User: The target is a ribbon-helix-helix domain-containing protein from Azospirillum lipoferum.

Target sequence: MQWPVIVSRTVPLSDRRAKLRLESIIWNGLEEIAEQQRRPLRELCDEVNGNRPFGVALNSAIRSYVLDYFRRAERTPNNI

Starting nanobody, numbered sequentially rather than by an antibody scheme: EVQLVESGGGLVQAGGSLRLSCVASGITVSKVYLAWYRQPPGNERDWVATIGLLVSTYADSVKGRFTVSRDNAKNTLYLQMNSLEPEDTATYYCWDEDNGIWGQGTLVTVSS

Computed backbone of the complex, before any changes:
């Protein structure tokens, strides 16, 4: 049921236009984070790119960022 | 599907030169960040060089000896290696920095 659907989107980063291949659920997660933080998606991707460890591909860093964000949100529903 | 295929490796004497090729399919080499990495025998993969849109960057250990370039007509990334040293012996890999795609590698052996 949960077969990955890879979606390719171009994100205009500050240093390049990156054509990123990510699962549709990850793209949806990025859009949700952007909406919650009132920030454009490209700014989130720029921030992840700037903070990613050396040798980690951008799409991998984005996937980790989204998954970690929602894991933390799930564990802190009463944290407001 | 994106594929990267390295070639041009081989055995060379210290002080010699080799040019490695990375032929890409499924991406356009002029529009992406591509990098060369190398893995010496028994060691981790080390960054060698990244070809950017305007400026290419190099590891300190290869500056002045190695040069990256593109051939857009052949959709190919090159690594020109000059003044080779035994410490340059490694399997060399091409890498798509945005999507984490590796080539299969090409072995370079530099004998003293």
């Amino acid at each position: 049921m949960q077969w990955p659907v890879i979606v390719s989107r171009t994100v205009p980063l500050s240093d390049r236009r990156a054509k990123l291949r990510l699962e549709s659920i990850i793209w949806n997660g990025l859009e949700e984070i952007a909406e919650q933080q009132r920030r454009p998606l490209r700014e989130l991707c720029d921030e992840v790119n700037g903070n990613r460890p050396f040798g980690v591909a951008l799409n991998s860093a984005i996937r980790s960022y989204v998954l970690d964000y929602f894991r933390r949100a799930e564990r802190t529903p009463n944290n407001i | 599907e994106v594929q990267l295929v390295e070639s041009g490796g081989g055995l060379v004497q210290a002080g010699g030169s080799l040019r490695l090729s990375c032929v890409a399919s499924g991406i356009t080499v002029s529009k992406v960040y591509l990098a060369w990495y190398r893995q010496p025998p028994g060691n981790e993969r080390d960054w060698v060089a990244t070809i950017g849109l305007l400026v290419s960057t190099y590891a300190d250990s290869v500056k002045g000896r190695f040069t990256v370039s593109r051939d857009n007509a052949k959709n190919t990334l090159y690594l020109q290696m000059n003044s080779l040293e035994p410490e340059d012996t490694a399997t060399y890999y091409c890498w798509d920095e945005d999507n984490g795609i590796w080539g299969q590698g090409t072995l370079v052996t530099v004998s003293s």

Reply: All structures and binding effects discussed here are computed predictions, not measurements.

User: The first mutant puts Y33M and E97V into the binder. Is the prediction a gain, a loss or no change?

Reply: A loss. In the starting binder, Tyr33 of CDR1 rests against target Arg16, while Glu97 of CDR3 forms a salt bridge with target Arg52 and a backbone hydrogen bond with target Leu58. The mutant has no reliable placement on the target. Valine cannot pair with a positive charge and methionine lacks the aromatic ring, so either could be responsible. The starting design remains the current lead.

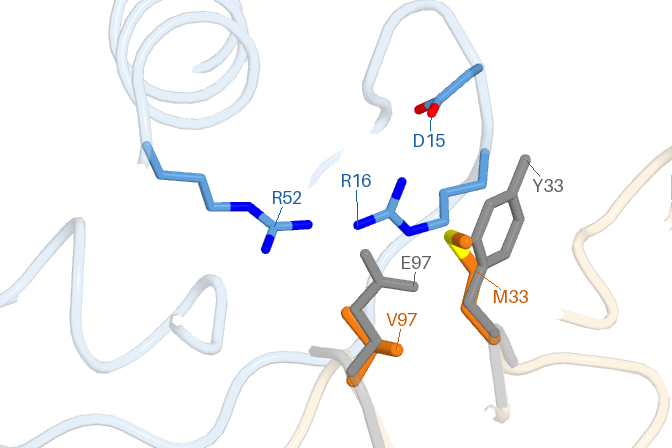
E97V and Y33M overlaid on the earlier pose, with old side chains gray, new ones orange, and target Asp15, Arg16 and Arg52 blue. In every panel, a dashed line is a polar contact in that particular model; some don't hold up in repeat predictions, and the text doesn't count them.

User: True or false: relative to the current lead, W95Q is expected to favor binding.

Reply: False; it is expected to disfavor binding. The binder's Trp95 lies across a target loop made of Gly55, Val56 and Ala57. With glutamine, the bound arrangement becomes uncertain. These small, nonpolar residues probably suit a broad ring better than a narrow, polar side chain.

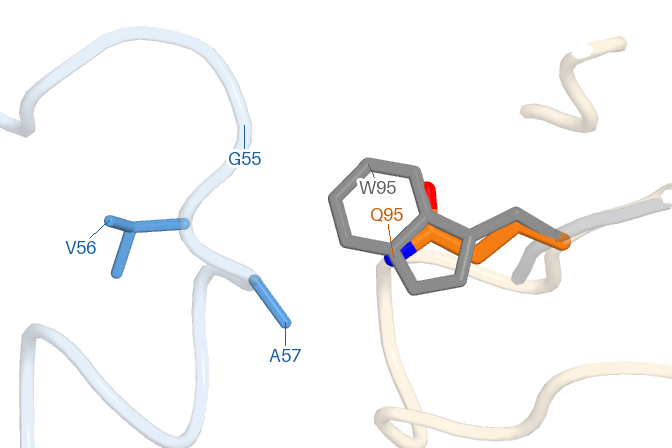
W95Q overlaid on the earlier pose, beside target Gly55, Val56 and Ala57.

User: Do L53P, E97Y, D98Y and N99G make the modelled binder stickier?

Reply: No, it is predicted to be less sticky. Binder Leu53 touches target Arg16, Glu97 and Asp98 pair with target Arg52 and Arg16, and Asn99 hydrogen-bonds to the target backbone at Lys19 and Arg21. The mutant cannot be placed with confidence. Removing both acids and the amide is a plausible cause, though the four effects cannot be separated.

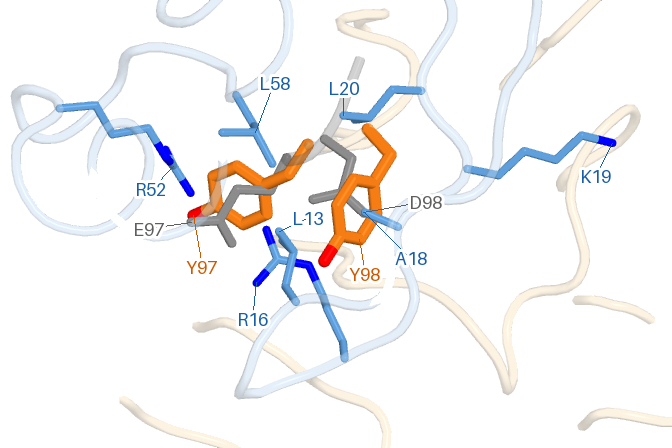
D98Y and E97Y overlaid on the earlier pose, near target Arg16, Leu20, Arg52 and Leu58.

User: Predicted gain, loss or no change from I27L with K31R?

Reply: Gain, and this mutant becomes the current lead. Binder position 27 has no lasting target contact with either side chain. Lys31 grazes target Arg17, and Arg31 grazes Arg16 as well. Elsewhere, binder Asp98 picks up contact with target Leu20. These small differences do not clearly explain the improvement.

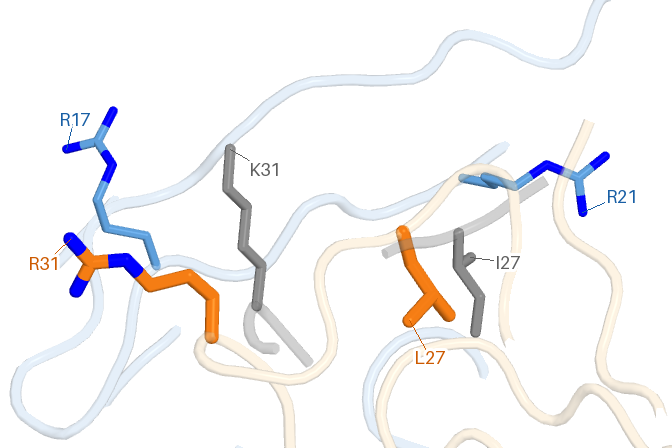
K31R and I27L with target Arg17 and Arg21.

User: True or false: L53G with D98R is predicted to favor binding.

Reply: False; the pair is predicted to disfavor it strongly. Binder Leu53 and Asp98 both engage target Arg16, one by packing and the other by charge, and no dependable complex emerges without them. Glycine removes the packing surface, while arginine presumably turns an attraction into a repulsion.

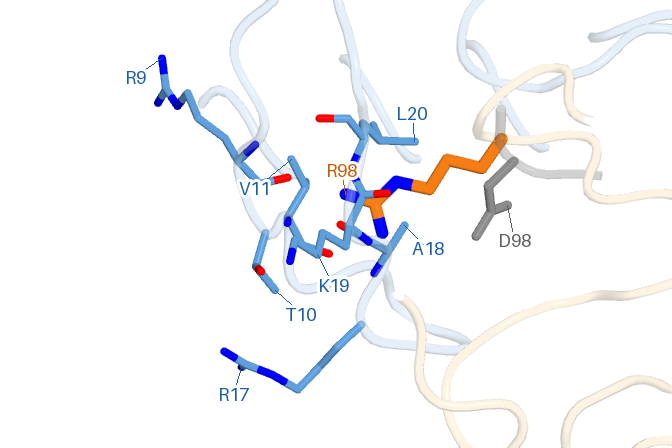
D98R overlaid on the earlier pose, near target Arg9, Arg17, Lys19 and Leu20.

User: Are G26R and N99T expected to make the binder stickier?

Reply: No, far less sticky by prediction. Binder Gly26 has no regular target partner, but Asn99 has several: it hydrogen-bonds to the backbone of Lys19 and Arg21, nestles against Leu20 and Arg21, and bonds to Asn59 through its own backbone. The mutant's contacts are uncertain. Branched threonine may be unable to reproduce the amide's bonds, although G26R could also contribute.

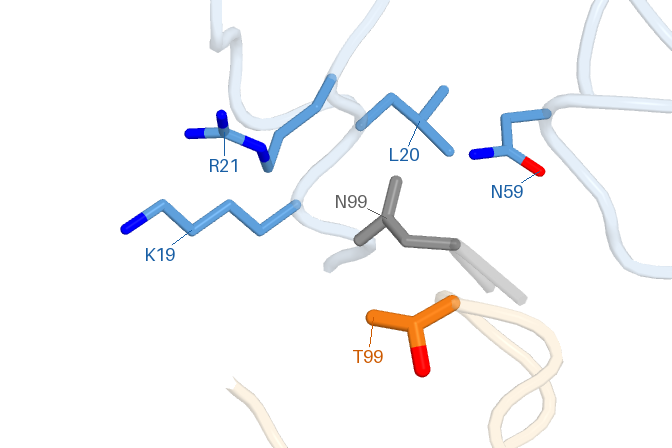
N99T among target Lys19, Leu20, Arg21 and Asn59.

User: Do E97D and N99L give a computed gain, loss or no change?

Reply: A large loss. Binder Glu97 pairs with target Arg52, and Asn99 bonds to the target strand at Lys19 and Arg21. The mutant has no trustworthy binding geometry. Aspartate keeps the charge, whereas leucine's side chain cannot hydrogen-bond, which makes N99L the likelier cause on chemical grounds.

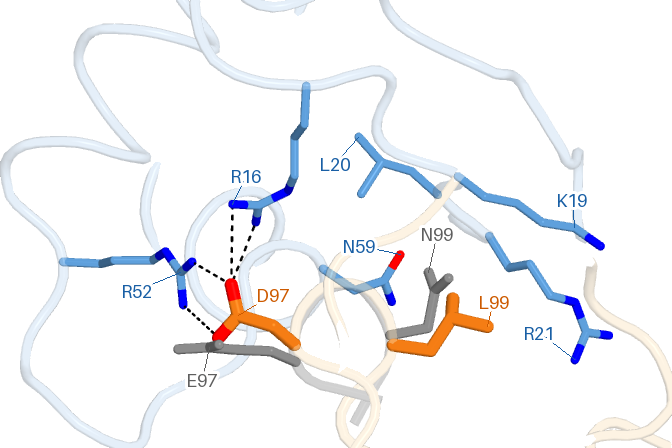
N99L and E97D with target Lys19, Arg21, Arg52 and Asn59.

User: True or false: Y33Q, L53P, L54I and S56P together favor binding in the predictions.

Reply: True, and all four are carried forward. Binder Tyr33 hydrogen-bonds to target Asp15 and leans on Arg16, whereas Gln33 hydrogen-bonds to Arg16. In CDR2, Pro53 preserves leucine's contact with that arginine, and positions 54 and 56 have no consistent target contact before or after. Binder Asp98 gives up its contact with target Leu20 and a backbone bond to Leu58. The new hydrogen bond or a loop stiffened by prolines might outweigh this, but no single replacement can be credited.

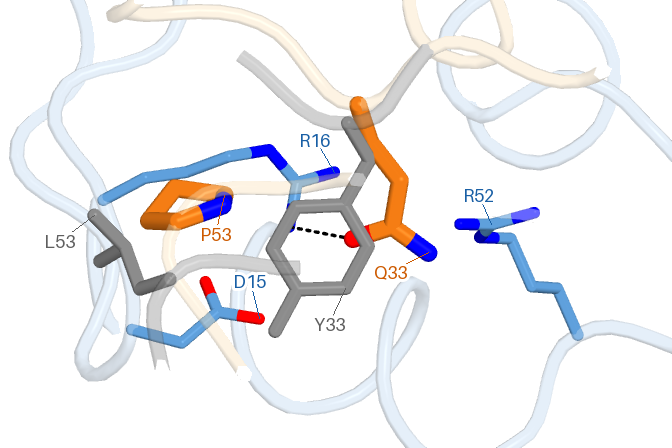
Y33Q and L53P with target Asp15, Arg16 and Arg52.

User: Is the binder predicted to be stickier with N99Y and G100T?

Reply: No, much less sticky in the model. Binder Asn99 sits between the target strand and target Asn59, while Gly100 skims target Ala57 and Asn59. The mutant finds no convincing position. Both replacements add bulk, so crowding may compound the loss of the amide.

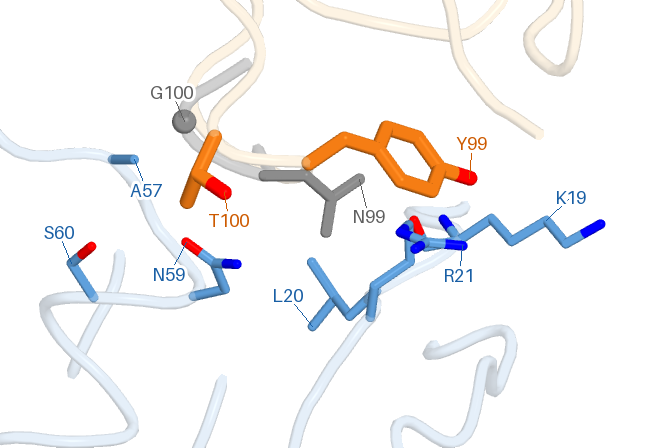
N99Y and G100T overlaid on the earlier pose, near target Lys19, Arg21, Ala57 and Asn59.

User: What is predicted for P53R, D96Q, E97D and G100R: gain, loss or no change?

Reply: A large loss. Binder Pro53 meets target Arg16, Glu97 pairs with target Arg52, and Asp96 and Gly100 lightly brush target Ala57. The new contacts cannot be assigned reliably. Adding two arginines and removing an acid probably works against binding to a site already rich in arginine.

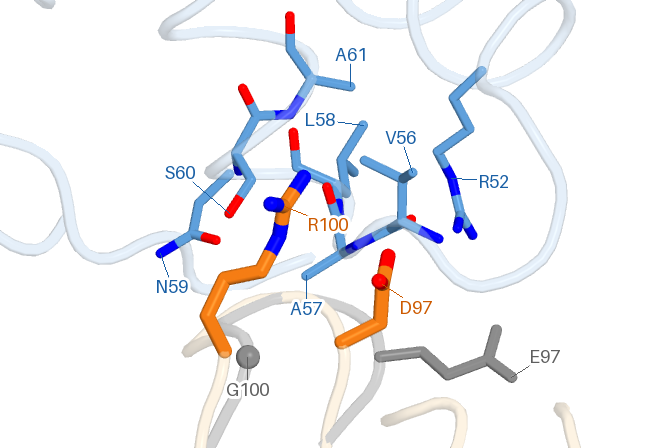
E97D and G100R overlaid on the earlier pose, near target Arg52, Ala57 and Asn59.

User: True or false: V32T is expected to favor binding over the current lead.

Reply: True, so Thr32 is kept. Neither valine nor threonine at this CDR1 position makes sustained contact with the target. The replacement exchanges a methyl group for a hydroxyl with little change in shape. It might influence the loop itself, but the contacts offer no explanation.

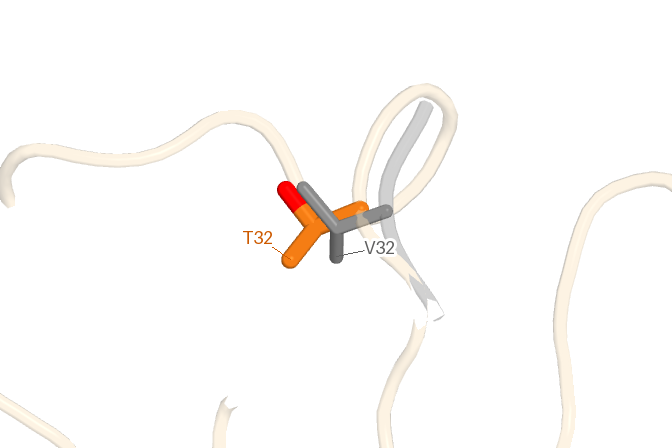
V32T, with no target residue near enough to be drawn.

User: Does E97D alone make the modelled binder stickier?

Reply: No, it is predicted to be about equally sticky, and Glu97 stays. Aspartate retains the salt bridge to target Arg52 and the backbone bond to Leu58. It loses glutamate's packing against Arg52, and binder Trp95 loses contact with target Gly55 and Val56. Charge seems to matter more than length here, which suggests that the earlier losses involving E97D owe more to the accompanying replacements.

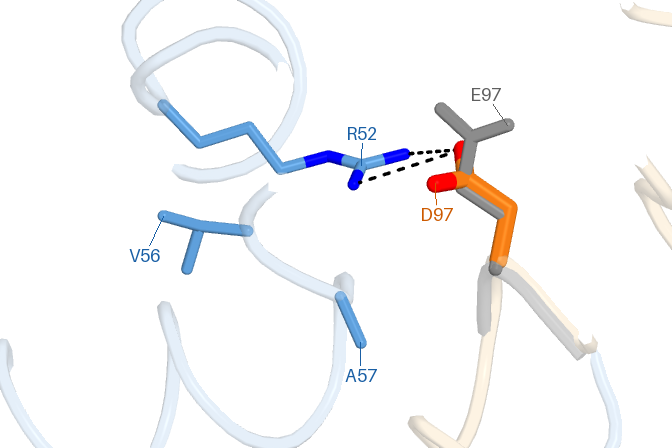
E97D with target Arg52, Val56 and Ala57.

User: Expected gain, loss or no change from R31K, Q33S, P53L and G100F?

Reply: A large loss. Binder Arg31 lies near target Arg17, Gln33 and Pro53 engage target Arg16, and Gly100 just reaches target Ala57 and Asn59. How the mutant would sit is unresolved. Lys31 and Leu53 both occur in the starting design, so suspicion falls more on the shortened side chain at 33 or the bulky ring at 100.

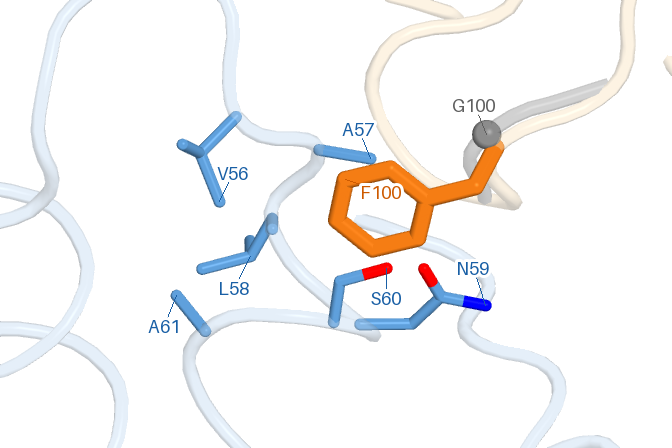
G100F overlaid on the earlier pose, near target Ala57, Asn59 and Ser60.

User: True or false: R31S with G100N is computed to favor binding.

Reply: True, and this becomes the current lead. Binder Arg31 holds a positive charge close to target Arg17, whereas neutral Ser31 makes light contact with target Arg16, Arg17 and Ala18. Binder Asn100 settles against target Ala57, which glycine only grazes. Less repulsion and better packing are both plausible, but neither is isolated, and Arg31 itself arrives in an improved mutant, in place of equally positive lysine.

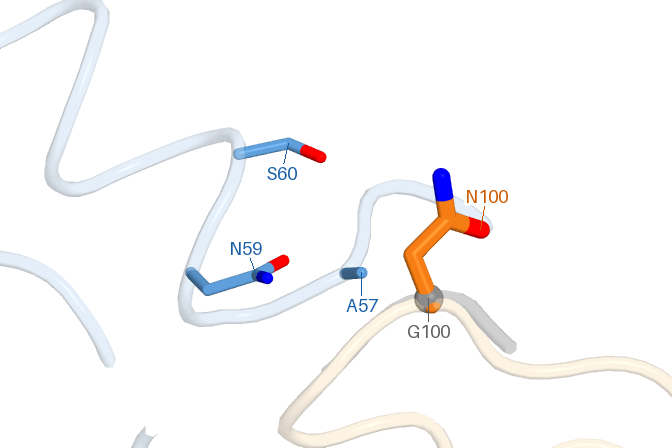
G100N with target Ala57, Asn59 and Ser60.

User: Are G26E, S31M, P53G and N99T predicted to make the binder stickier?

Reply: No, the prediction is far less sticky. Binder Gly26 has no stable target contact, Ser31 only slight ones, and Pro53 rests on target Arg16. No clear binding mode is found for the mutant. N99T again removes the amide facing the target strand, a likely contributor, though three other replacements come with it.

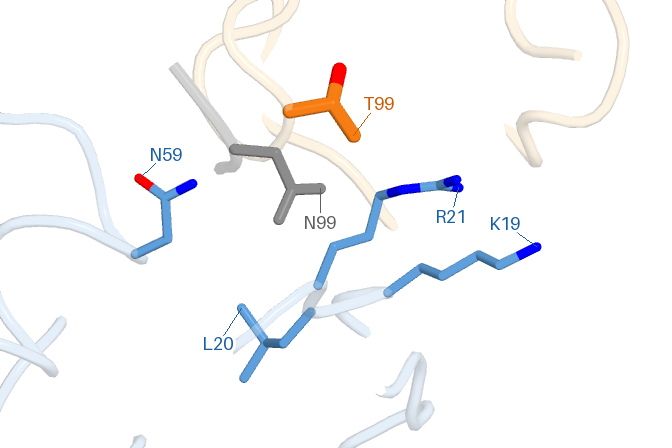
N99T beside target Lys19, Leu20, Arg21 and Asn59.

User: Is S31L with W95F a modelled gain, loss or no change?

Reply: A large loss. Binder Ser31 skims target Arg16 through Ala18, and Trp95 covers target Gly55 through Ala57. The mutant's placement is too uncertain to read contacts from. Phenylalanine may be too small to cover that loop, or leucine may fit poorly beside the arginines.

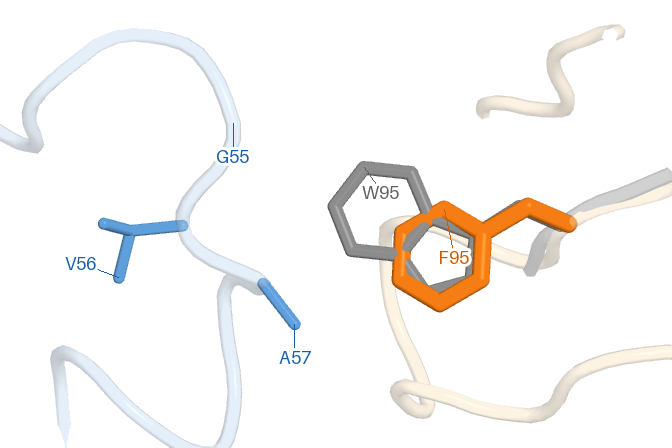
W95F overlaid on the earlier pose, beside target Gly55, Val56 and Ala57.

User: True or false: P53F, E97N, D98E and N100R are predicted to favor binding.

Reply: False; predicted binding is far worse. Binder Pro53 and Asp98 engage target Arg16, Glu97 pairs with target Arg52, and Asn100 touches target Ala57. The mutant yields no credible complex. Neutralizing position 97 and adding arginine at 100 probably weakens the charge match, while the larger residues at 53 and 98 may disturb the fit.

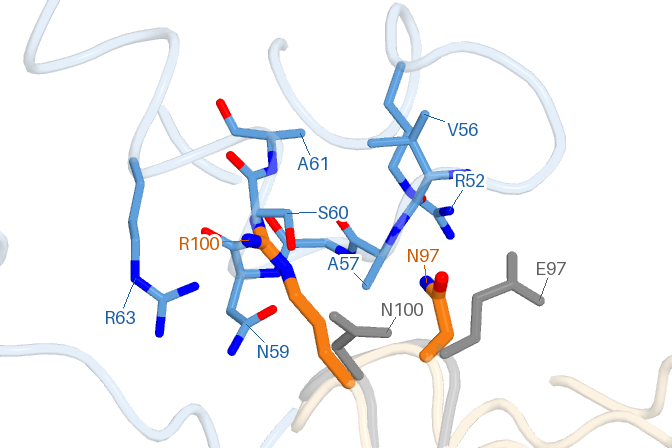
N100R and E97N overlaid on the earlier pose, near target Arg52, Ala57, Asn59 and Arg63.

User: Does N99Y alone make the binder stickier in the predictions?

Reply: No, it is predicted to be far less sticky. Binder Asn99 bonds to the backbone of target Lys19 and Arg21 and fits against Leu20 and Arg21. With tyrosine, the binder has no well-defined position. This time the loss belongs to one replacement, probably because the large ring cannot match the compact amide's hydrogen-bonding geometry.

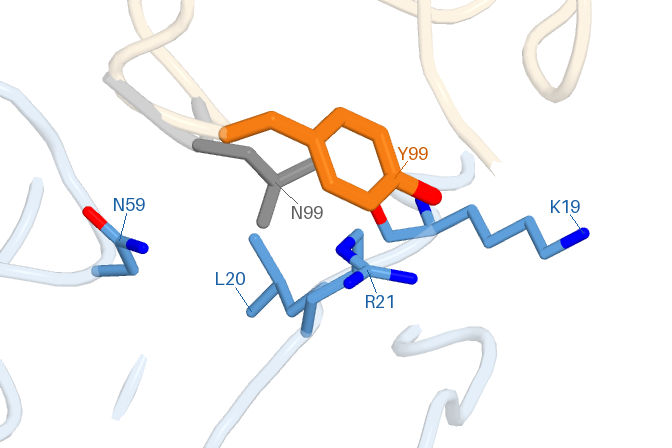
N99Y overlaid on the earlier pose, among target Lys19, Leu20, Arg21 and Asn59.

User: Which design is best overall?

Reply: The current lead, which differs from the start by I27L, K31S, V32T, Y33Q, L53P, L54I, S56P and G100N. It is predicted to bind far better than the starting nanobody, with a confidently modelled interface.

Its sequence is: EVQLVESGGGLVQAGGSLRLSCVASGLTVSSTQLAWYRQPPGNERDWVATIGPIVPTYADSVKGRFTVSRDNAKNTLYLQMNSLEPEDTATYYCWDEDNNIWGQGTLVTVSS

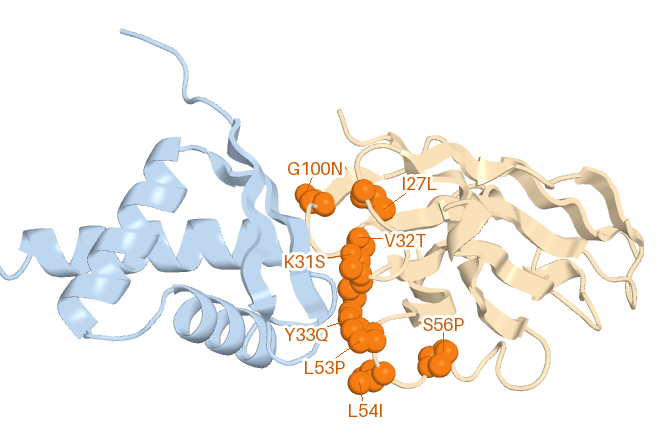
The whole final complex, with the target pale blue, the binder pale orange and side chains that differ from the start as orange spheres.

User: What does this target want from a binder?

Reply: The predictions favor an interface carried mainly by CDR3. They prefer a broad aromatic ring, Trp95, over the target loop from Gly55 to Ala57, and a compact amide, Asn99, against the target backbone at Lys19 and Arg21. Single replacements support both preferences. They also favor acids at binder positions 97 and 98, facing target Arg52 and Arg16. Either acid serves at 97, while the need for these charges is inferred from contacts and combined replacements.

Around that core, binder Pro53 meets target Arg16, and Asn100 meets target Ala57. Framework residues Trp47 and Val2 touch target Phe54 and Arg21, respectively, though neither is varied. A small neutral residue appears to suit binder position 31.

The predictions argue against glutamine at 95 and tyrosine at 99. Less directly, they discourage other replacements at those positions, removing the acids, placing a bulky residue at 100, and adding positive charge to CDR3 opposite this arginine-rich surface.